Student: How does a nanobody grip a site made mostly of loops, where backbone groups and aromatic rings lie among both acids and arginines? The target is peptidase C26 from the TACK group.

Target sequence: MKLFRHVFNTSLHVLLGDKLVLIGVTSYYNWAEGLIQLRDRYLRKILNEGASVLIIPPFFSDEIADSLDGLVLSGGDDVDPRFYGELPRDVGSIEPIRDETEIKLIREFRRRDKPVMGICRGAQVINVSMGGTLIQDIKTEVSGAIKHWWSRRESEVPYWHPTHRVRIDRDSMLFNIIGNEVIWVNSFHHQAIKRVGSGLKAVAWSDDGIIEAVEAEKGFLLGIQWHPEGMEDEPSRRIFKSFVEACKK

Starting nanobody: QVQLQESGGGLVQPGGSLRLSCAASGFPFSYFKMYWVRQAPEKGLEWVSTIVVGGGSTYYKESVKGRFTVSRDNAKNTLYLQMNSLKPEDAAQYYCATDLNSTGSEEINYRGQGTQVTVSS

The two are predicted to dock like this:
């Protein structure tokens, strides 16, 4: 009997001859403590679908793309507007080294036809990497916008609690994944996609017209503005399942 | 070592002016949205002013608009608060602050030791 060193706590798929899938997840930096951090929910959702994970530091080299089967871009601080040709107006704090690293990683994974998924900030970075732009602050730039930033202090909304609906394009890969044209999602963002990048299409919207998802016209490249890693519903499970299945190719 | 060090507080008469400074070190100051917050005795922490990363947009609590001006010098890693037309209600310990935990929450989680502003006749 062969025992693989790190597969004892994973699924039995390695022991049954299934392909091992290794997915990189980008992380953020805590300057006060000198820590590389990532909310565990990103990892749990991937592990639950039978894949292995690697945490990617926000200053890591993009050369790791050959060793990974897929890429997940996590949430975090605002994207530096200089990456989409703008000066900062109403942005929060930024991590420009992380932005640069992730833009390079996206391009390297795309060159290799390897799946990429971006969540919240990660969706915005995907859009920027493809030449798109961002709304720097929904509240000040979008007339009639609904609330997209649900702070715990303000409303005590749990991370899993859906706060608005999203309509999904019936002709999209995202619709084929989720199987519903309308879902209810959580929301913890003040920025949004403005001009969609080259080779991307917008495939989901909230009632105020804010883009809630983008996808590539070819290959698996998916940006989701809400936080499916924080939700325990069927659409979220299907998103992570489909991503992991795409990484098996 | 991350540090925020406030200075420039003191005793001033109503209608007077003070200029607060906050020297930052140990982190890339220019990447961060910066805040001034204050705390009077027996009161909670109160937001006063915000300045965005590029310094182009500034925001103020309504009661200080027109009297206070926030600014930053990214080359010197310094945040400033010019306080004019001071009122007894402005007396407080003043802190510069930011969110050093890059989760995107933008919840203030780091502040200096503060500098005391006292307004009395």
């Amino acid at each position: 009997m062969k025992l693989f060193r790190h597969v004892f706590n994973t699924s039995l798929h390695v022991l049954l001859g299934d392909k091992l899938v290794l997915i990189g997840v980008t992380s953020y930096y805590n300057w006060a403590e000198g820590l590389i951090q990532l909310r565990d929910r990103y990892l749990r959702k991937i592990l639950n679908e039978g894949a292995s994970v690697l945490i990617i530091p926000p200053f890591f080299s993009d050369e790791i793309a050959d060793s990974l089967d897929g890429l997940v871009l996590s949430g975090g601080d605002d994207v530096d507007p200089r990456f989409y040709g703008e000066l900062p107006r109403d942005v929060g704090s930024i991590e420009p080294i992380r932005d640069e690293t992730e833009i390079k990683l996206i391009r390297e994974f795309r060159r290799r036809d390897k799946p990429v998924m971006g969540i919240c900030r990660g969706a915005q970075v995907i859009n920027v990497s493809m030449g798109g732009t961002l709304i720097q602050d929904i509240k000040t730039e979008v007339s009639g916008a609904i609330k997209h930033w649900w702070s715990r202090r303000e409303s005590e909304v749990p991370y899993w609690h859906p706060t608005h609906r999203v309509r999904i394009d019936r002709d999209s890969m995202l619709f084929n994944i989720i199987g519903n044209e309308v879902i209810w999602v959580n929301s913890f963002h003040h920025q949004a996609i403005k001009r969609v990048g080259s080779g991307l299409k917008a495939v989901a919207w909230s009632d105020d017209g804010i883009i809630e998802a983008v996808e590539a016209e070819k290959g698996f490249l998916l940006g989701i503005q809400w936080h499916p890693e924080g939700m325990e519903d069927e659409p979220s499970r299907r998103i992570f399942k489909s991503f992991v299945e795409a990484c098996k190719k | 070592q991350v540090q925020l060090q406030e200075s420039g507080g003191g005793l001033v008469q109503p209608g007077g002016s003070l200029r607060l400074s906050c020297a930052a070190s140990g982190f890339p100051f220019s990447y961060f949205k910066m805040y001034w917050v204050r705390q009077a005795p027996e009161k909670g922490l109160e937001w006063v002013s915000t300045i965005v990363v590029g310094g182009g947009s500034t925001y103020y609590k309504e009661s200080v608009k027109g009297r206070f001006t926030v600014s930053r010098d990214n080359a010197k890693n310094t945040l400033y608060l010019q306080m004019n037309s001071l009122k007894p209600e402005d007396a407080a310990q003043y802190y510069c602050a930011t969110d050093l935990n890059s989760t995107g929450s933008e919840e203030i989680n780091y502040r200096g030791q503060g500098t005391q502003v006292t307004v009395s006749s």

Tutor: It has to match a chemically mixed surface. Every structure and binding effect here is predicted, not measured. Numbering runs sequentially along each chain, with no antibody scheme. Mutations are always in the binder, and each design is compared with the parent sequence, the best so far, which only an improvement replaces.

Student: Does Ser57Gly + Tyr59Phe + Leu100Glu + Ser102Asp make the binder stick better?

Tutor: No, predicted binding is far worse. The mutations remove hydroxyls from Ser57, which hydrogen-bonds to the target's Arg89 backbone, and Tyr59, which bonds to target Asp90. Acids replace the leucine against target Trp31 and the serine bonded to target Asp77 and Glu95. Lost bonds and repulsion may contribute, but no reliable pose emerges.

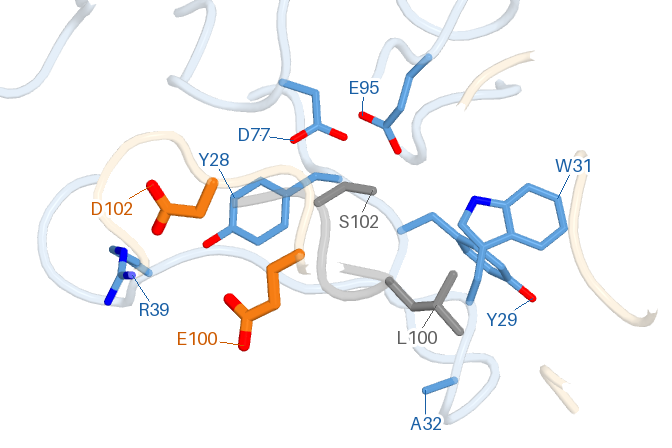
Ser102Asp + Leu100Glu overlaid on the parent pose near target Trp31, Asp77 and Glu95, with old side chains gray, new ones orange and target residues blue. In every panel, a dashed line is a polar contact in that particular model; the discussion ignores those that don't recur across predictions.

Student: Rate Pro28Val + Lys33His + Ser57Trp + Tyr59Asn as positive, negative or null for affinity.

Tutor: Strongly negative, by prediction. In the parent sequence these positions meet target Trp31, Gly92, Arg89 and Asp90, respectively. The variant cannot be placed confidently, and no single mutation can be blamed.

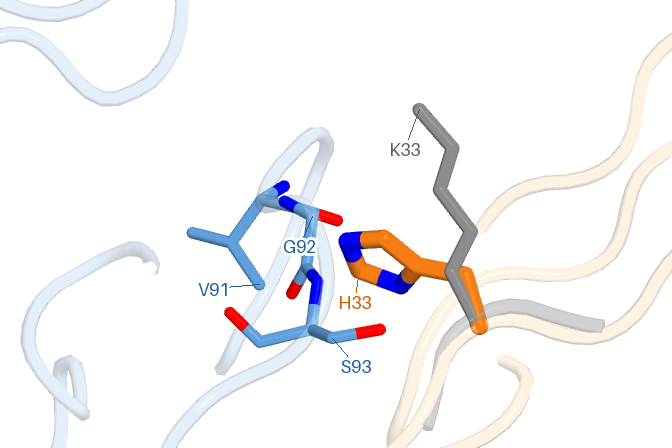
Lys33His overlaid on the parent pose beside target Val91, Gly92 and Ser93.

Student: What is the expected affinity change for Tyr110Ile?

Tutor: A predicted decrease. Tyr110 only grazes target Ala32, and the variant's pose is uncertain, so the contacts do not explain the loss.

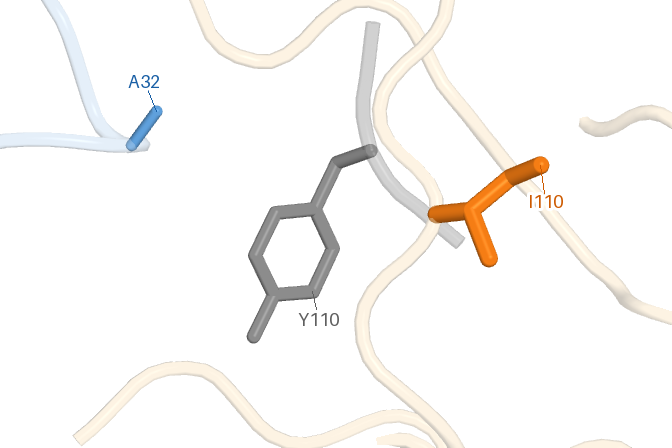
Tyr110Ile beside target Ala32.

Student: Does Ser102Gly tighten binding?

Tutor: Yes, predicted binding improves, and Gly102 joins the parent sequence. Serine hydrogen-bonds to the target's Asp77, Glu95 and Tyr29 backbone, whereas glycine only brushes target Tyr28, Tyr29, Gly76 and Asp77. Perhaps its small size and flexibility let CDR3 settle more comfortably, outweighing those bonds.

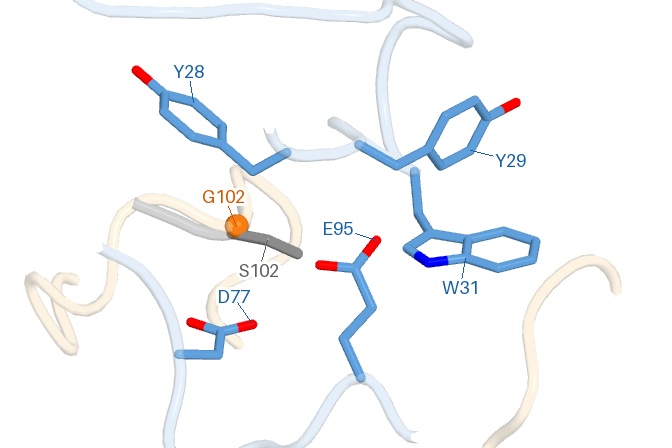
Ser102Gly among target Tyr28, Tyr29, Asp77 and Glu95.

Student: How would you rate Ser105Ile?

Tutor: Negative, the prediction says. Serine scarcely reaches the target, while isoleucine rests against target Arg152, Tyr159 and Phe188. However, binder Asn101 and Gly104 lose their hydrogen bonds to target Asn30 and Asp77, and binder Asp99 nears that same acid. The added bulk may displace the loop.

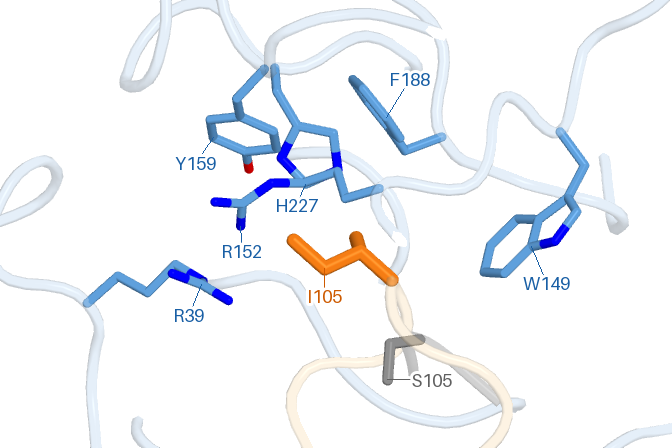
Ser105Ile near target Arg152, Tyr159 and Phe188.

Student: What change should I expect from Asn101Thr?

Tutor: An increase in predicted affinity, so Thr101 is kept. Asparagine hydrogen-bonds to target Asn30, while threonine only skims it and target Tyr28, Tyr29 and Gln37. These contacts leave the gain unexplained.

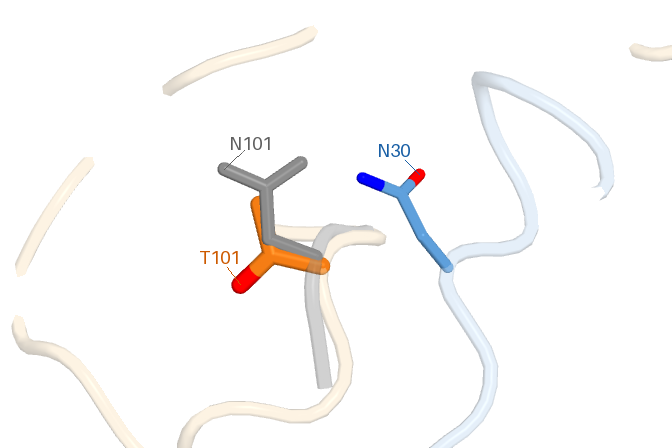
Asn101Thr beside target Asn30.

Student: Does Gly26Ala + Tyr31Arg + Gly102Ala + Glu107Pro improve the grip?

Tutor: No, modelled binding is far weaker, with no dependable pose. In the parent sequence, Tyr31 lies against target Ile94 and Pro96, Gly102 bonds backbone to backbone with target Asp77, and Glu107 forms a salt bridge with target Arg153. Gly26 only brushes target Trp31. Disturbing any of these could contribute.

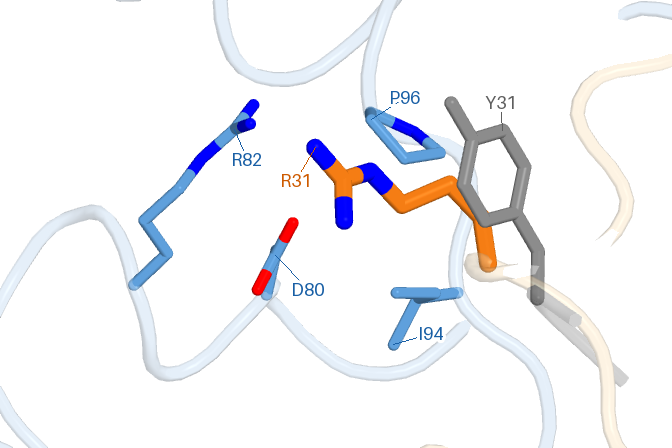
Tyr31Arg near target Asp80, Arg82, Ile94 and Pro96.

Student: Is Phe27Leu + Leu100Thr + Thr103Asp + Glu106Asp positive, negative or null?

Tutor: Positive for predicted affinity, and all four carry forward. Leu27 still meets target Trp31. Thr100 gives up packing against that tryptophan but keeps the backbone bond and adds a hydrogen bond to target Asn30. Asp103 stays against target Tyr28 and gains a salt bridge to target Arg39. Where Glu106 has no steady partner, Asp106 meets target Trp149 and pairs with target Arg153, which binder Glu107 no longer lies against. Matching acids to arginines plausibly helps, though no mutation is isolated.

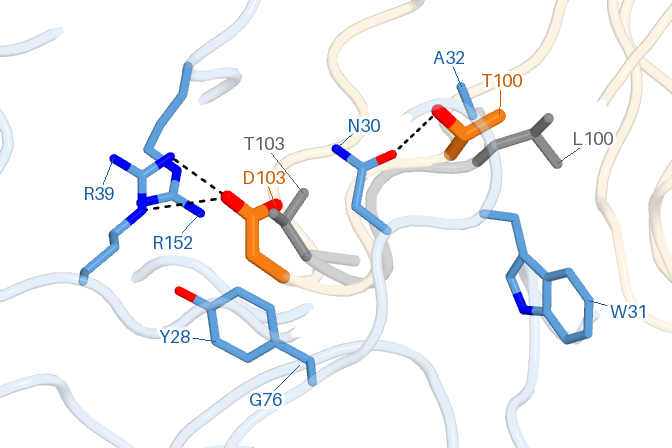
Leu100Thr + Thr103Asp among target Tyr28, Asn30, Trp31 and Arg39.

Student: What is the expected effect of Tyr31Gln?

Tutor: A decrease in computed affinity. Glutamine keeps the backbone bond to target Ile94 and still touches both it and target Pro96, but a ring may cover that nonpolar patch better. Binder Asp106 also loses its salt bridge to target Arg153.

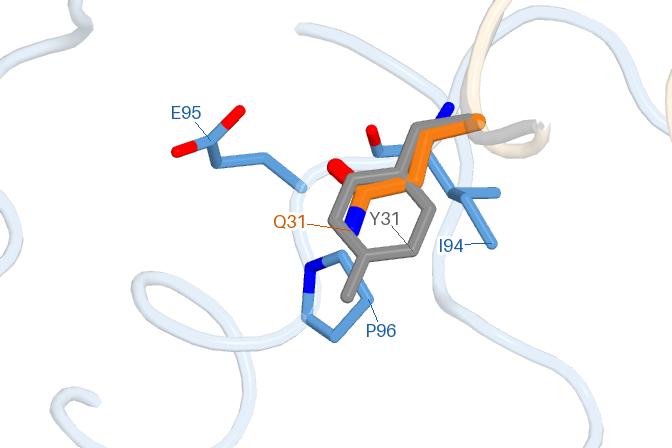
Tyr31Gln beside target Ile94, Glu95 and Pro96.

Student: Does Gly54Leu + Thr101Val + Gly104Ser + Ser105Leu bind better?

Tutor: No, it is predicted to bind far worse. Light touches become firmer packing: Leu54 on target Arg82 and Pro88, Val101 on target Tyr28, and Leu105 on target Phe188. Yet binder positions 53, 100 and 104 lose hydrogen bonds to target Val91, Asn30 and Asp77. The extra packing apparently cannot compensate.

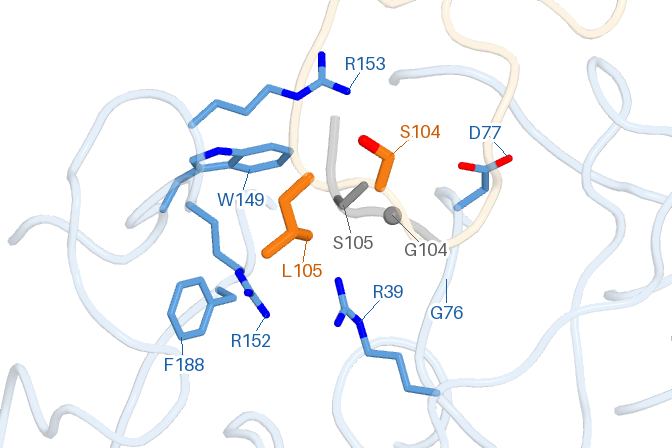
Ser105Leu + Gly104Ser near target Asp77, Trp149 and Phe188.

Student: Rate Leu27Phe + Pro28Thr + Gly56Glu + Ser57Asp for affinity.

Tutor: Strongly negative in the prediction, with no trustworthy pose. Leu27 and Pro28 ordinarily flank target Trp31, while Gly56 and Ser57 sit by target Arg89. The new acids might be repelled by neighbouring target Asp90, but that is conjecture.

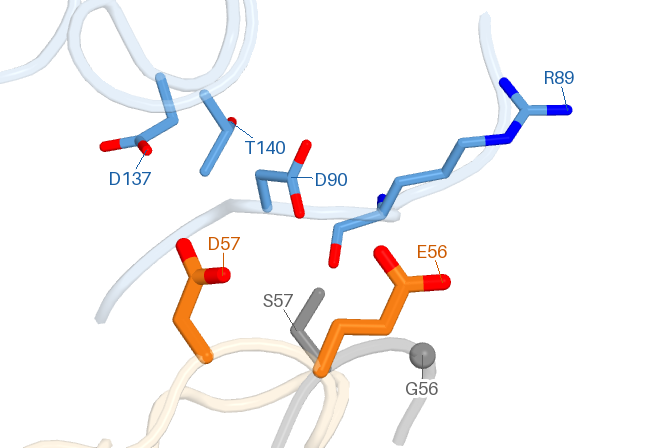
Ser57Asp + Gly56Glu near target Arg89, Asp90 and Asp137.

Student: How should affinity change with Leu27Phe + Val52Ser + Asp99Asn + Thr100Leu?

Tutor: It is predicted to fall. Leu100 cannot make threonine's hydrogen bond to target Asn30, Ser52 loses valine's packing against target Asp90, and binder Val53 loses its backbone bond to target Val91. Phe27 still meets target Trp31, and position 99 has no steady partner either way. The cost may be shared.

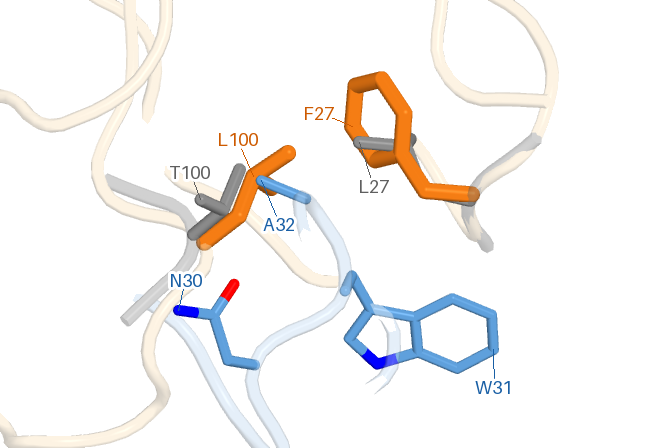
Thr100Leu + Leu27Phe beside target Asn30, Trp31 and Ala32.

Student: Does Tyr35Asp help the binder stick?

Tutor: No, predicted binding stays roughly where it is, so Tyr35 remains. Tyrosine only grazes target Arg153 and aspartate finds no lasting contact, suggesting little is at stake here.

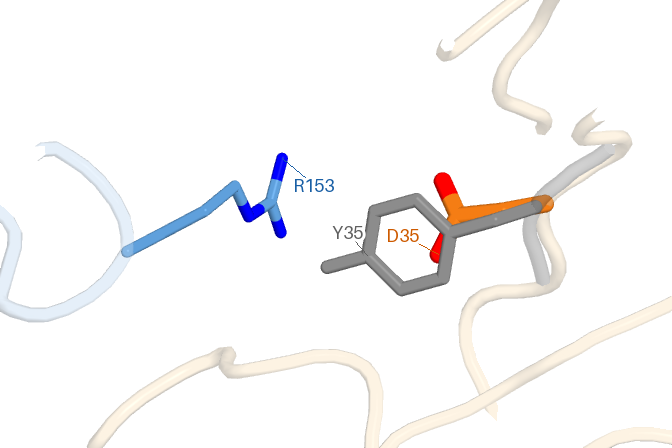
Tyr35Asp near target Arg153.

Student: What rating does Val52Ser + Val53Pro + Gly56Ser + Thr100Ser get?

Tutor: Strongly negative for modelled affinity. Proline has no amide hydrogen, which may explain why position 53 loses its backbone bond to target Val91. Binder positions 52 and 59 also stop packing against target Asp90. Ser100 preserves threonine's contacts and Ser56 gains a bond to the target's Arg89 backbone, apparently without offsetting the losses.

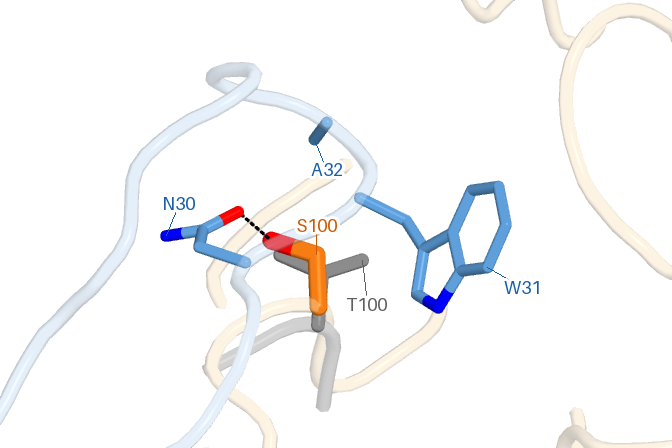
Thr100Ser beside target Asn30, Trp31 and Ala32.

Student: What affinity change is expected for Tyr59Met?

Tutor: A predicted decrease. Tyrosine both lies against target Asp90 and hydrogen-bonds to it, while methionine does neither. Binder Val52 and Ser57 also lose contacts with that loop, so the tyrosine may steady its neighbours.

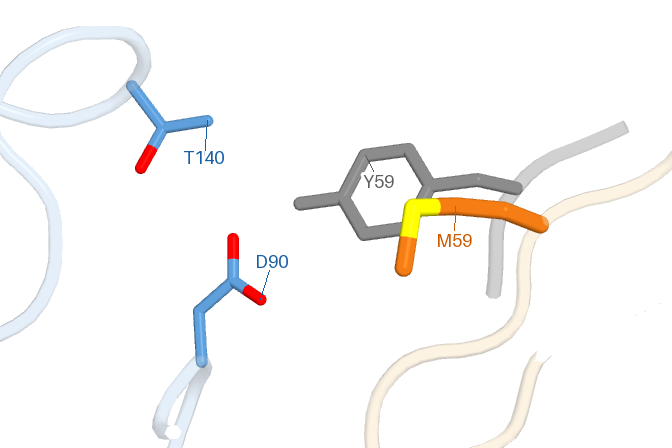
Tyr59Met near target Asp90 and Thr140.

Student: Does Ser105Ala strengthen binding?

Tutor: No, computed binding is about the same, and Ser105 stays. Both residues just brush target Trp149 and Arg152. Given the isoleucine result, small size seems to matter more than the hydroxyl.

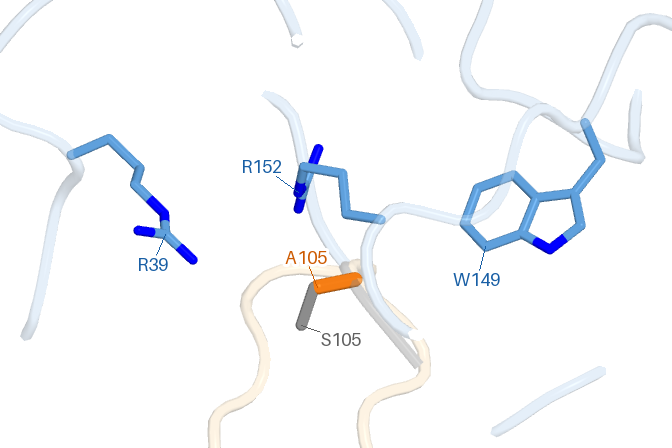
Ser105Ala near target Arg39, Trp149 and Arg152.

Student: Rate Phe32Val + Tyr35Trp + Gly56Pro + Ser57Glu.

Tutor: Strongly negative, by prediction. The design removes the Phe32 ring from target Trp31, enlarges a residue near target Arg153, and puts proline and an acid where Ser57 bonds to the target's Arg89 backbone. Without a credible pose, the cause stays open.

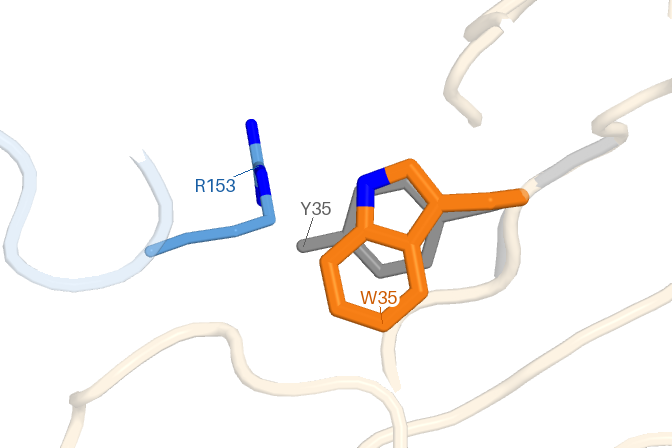
Tyr35Trp overlaid on the parent pose near target Arg153.

Student: Which design ranks highest overall?

Tutor: The one carrying Phe27Leu + Leu100Thr + Asn101Thr + Ser102Gly + Thr103Asp + Glu106Asp. Its predicted binding is far better than the starting nanobody's, and its interface is modelled with confidence.

Final sequence: QVQLQESGGGLVQPGGSLRLSCAASGLPFSYFKMYWVRQAPEKGLEWVSTIVVGGGSTYYKESVKGRFTVSRDNAKNTLYLQMNSLKPEDAAQYYCATDTTGDGSDEINYRGQGTQVTVSS

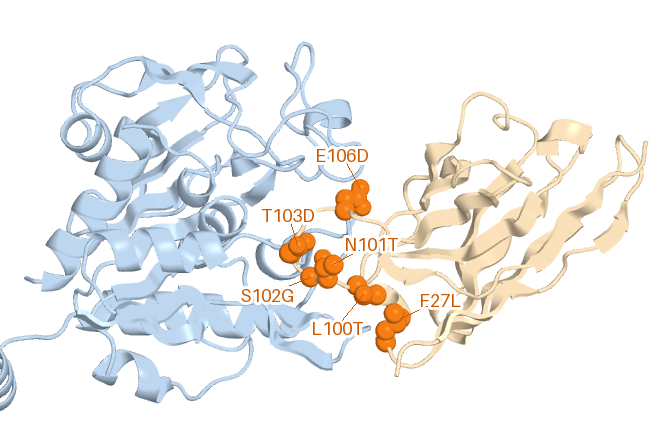
The final complex, with the target pale blue, the binder pale orange and side chains that differ from the start as orange spheres.

Student: So what does this target want from a binder?

Tutor: The predictions favor nonpolar side chains around target Trp31, supplied by binder Val2, Leu27, Pro28 and Phe32, and the binder's Tyr31 ring over target Ile94 and Pro96. Along target Arg89 to Val91, they favor Val52 for packing, Val53 for its backbone bond, and hydroxyls on Ser57 and Tyr59.

In CDR3, they favor threonines at 100 and 101, glycines at 102 and 104 that offer backbone to target Asp77, a small residue at 105, and tyrosine at 110. Aspartates at 103 and 106 suit target Arg39 and Arg153, though their predicted benefit comes bundled with Leu27 and Thr100. The predictions argue against bulk at 105, against removing the rings at 31 and 59, and, less certainly, against prolines or acids in CDR2. Extra packing is disfavored when it costs the surrounding loops their hydrogen bonds.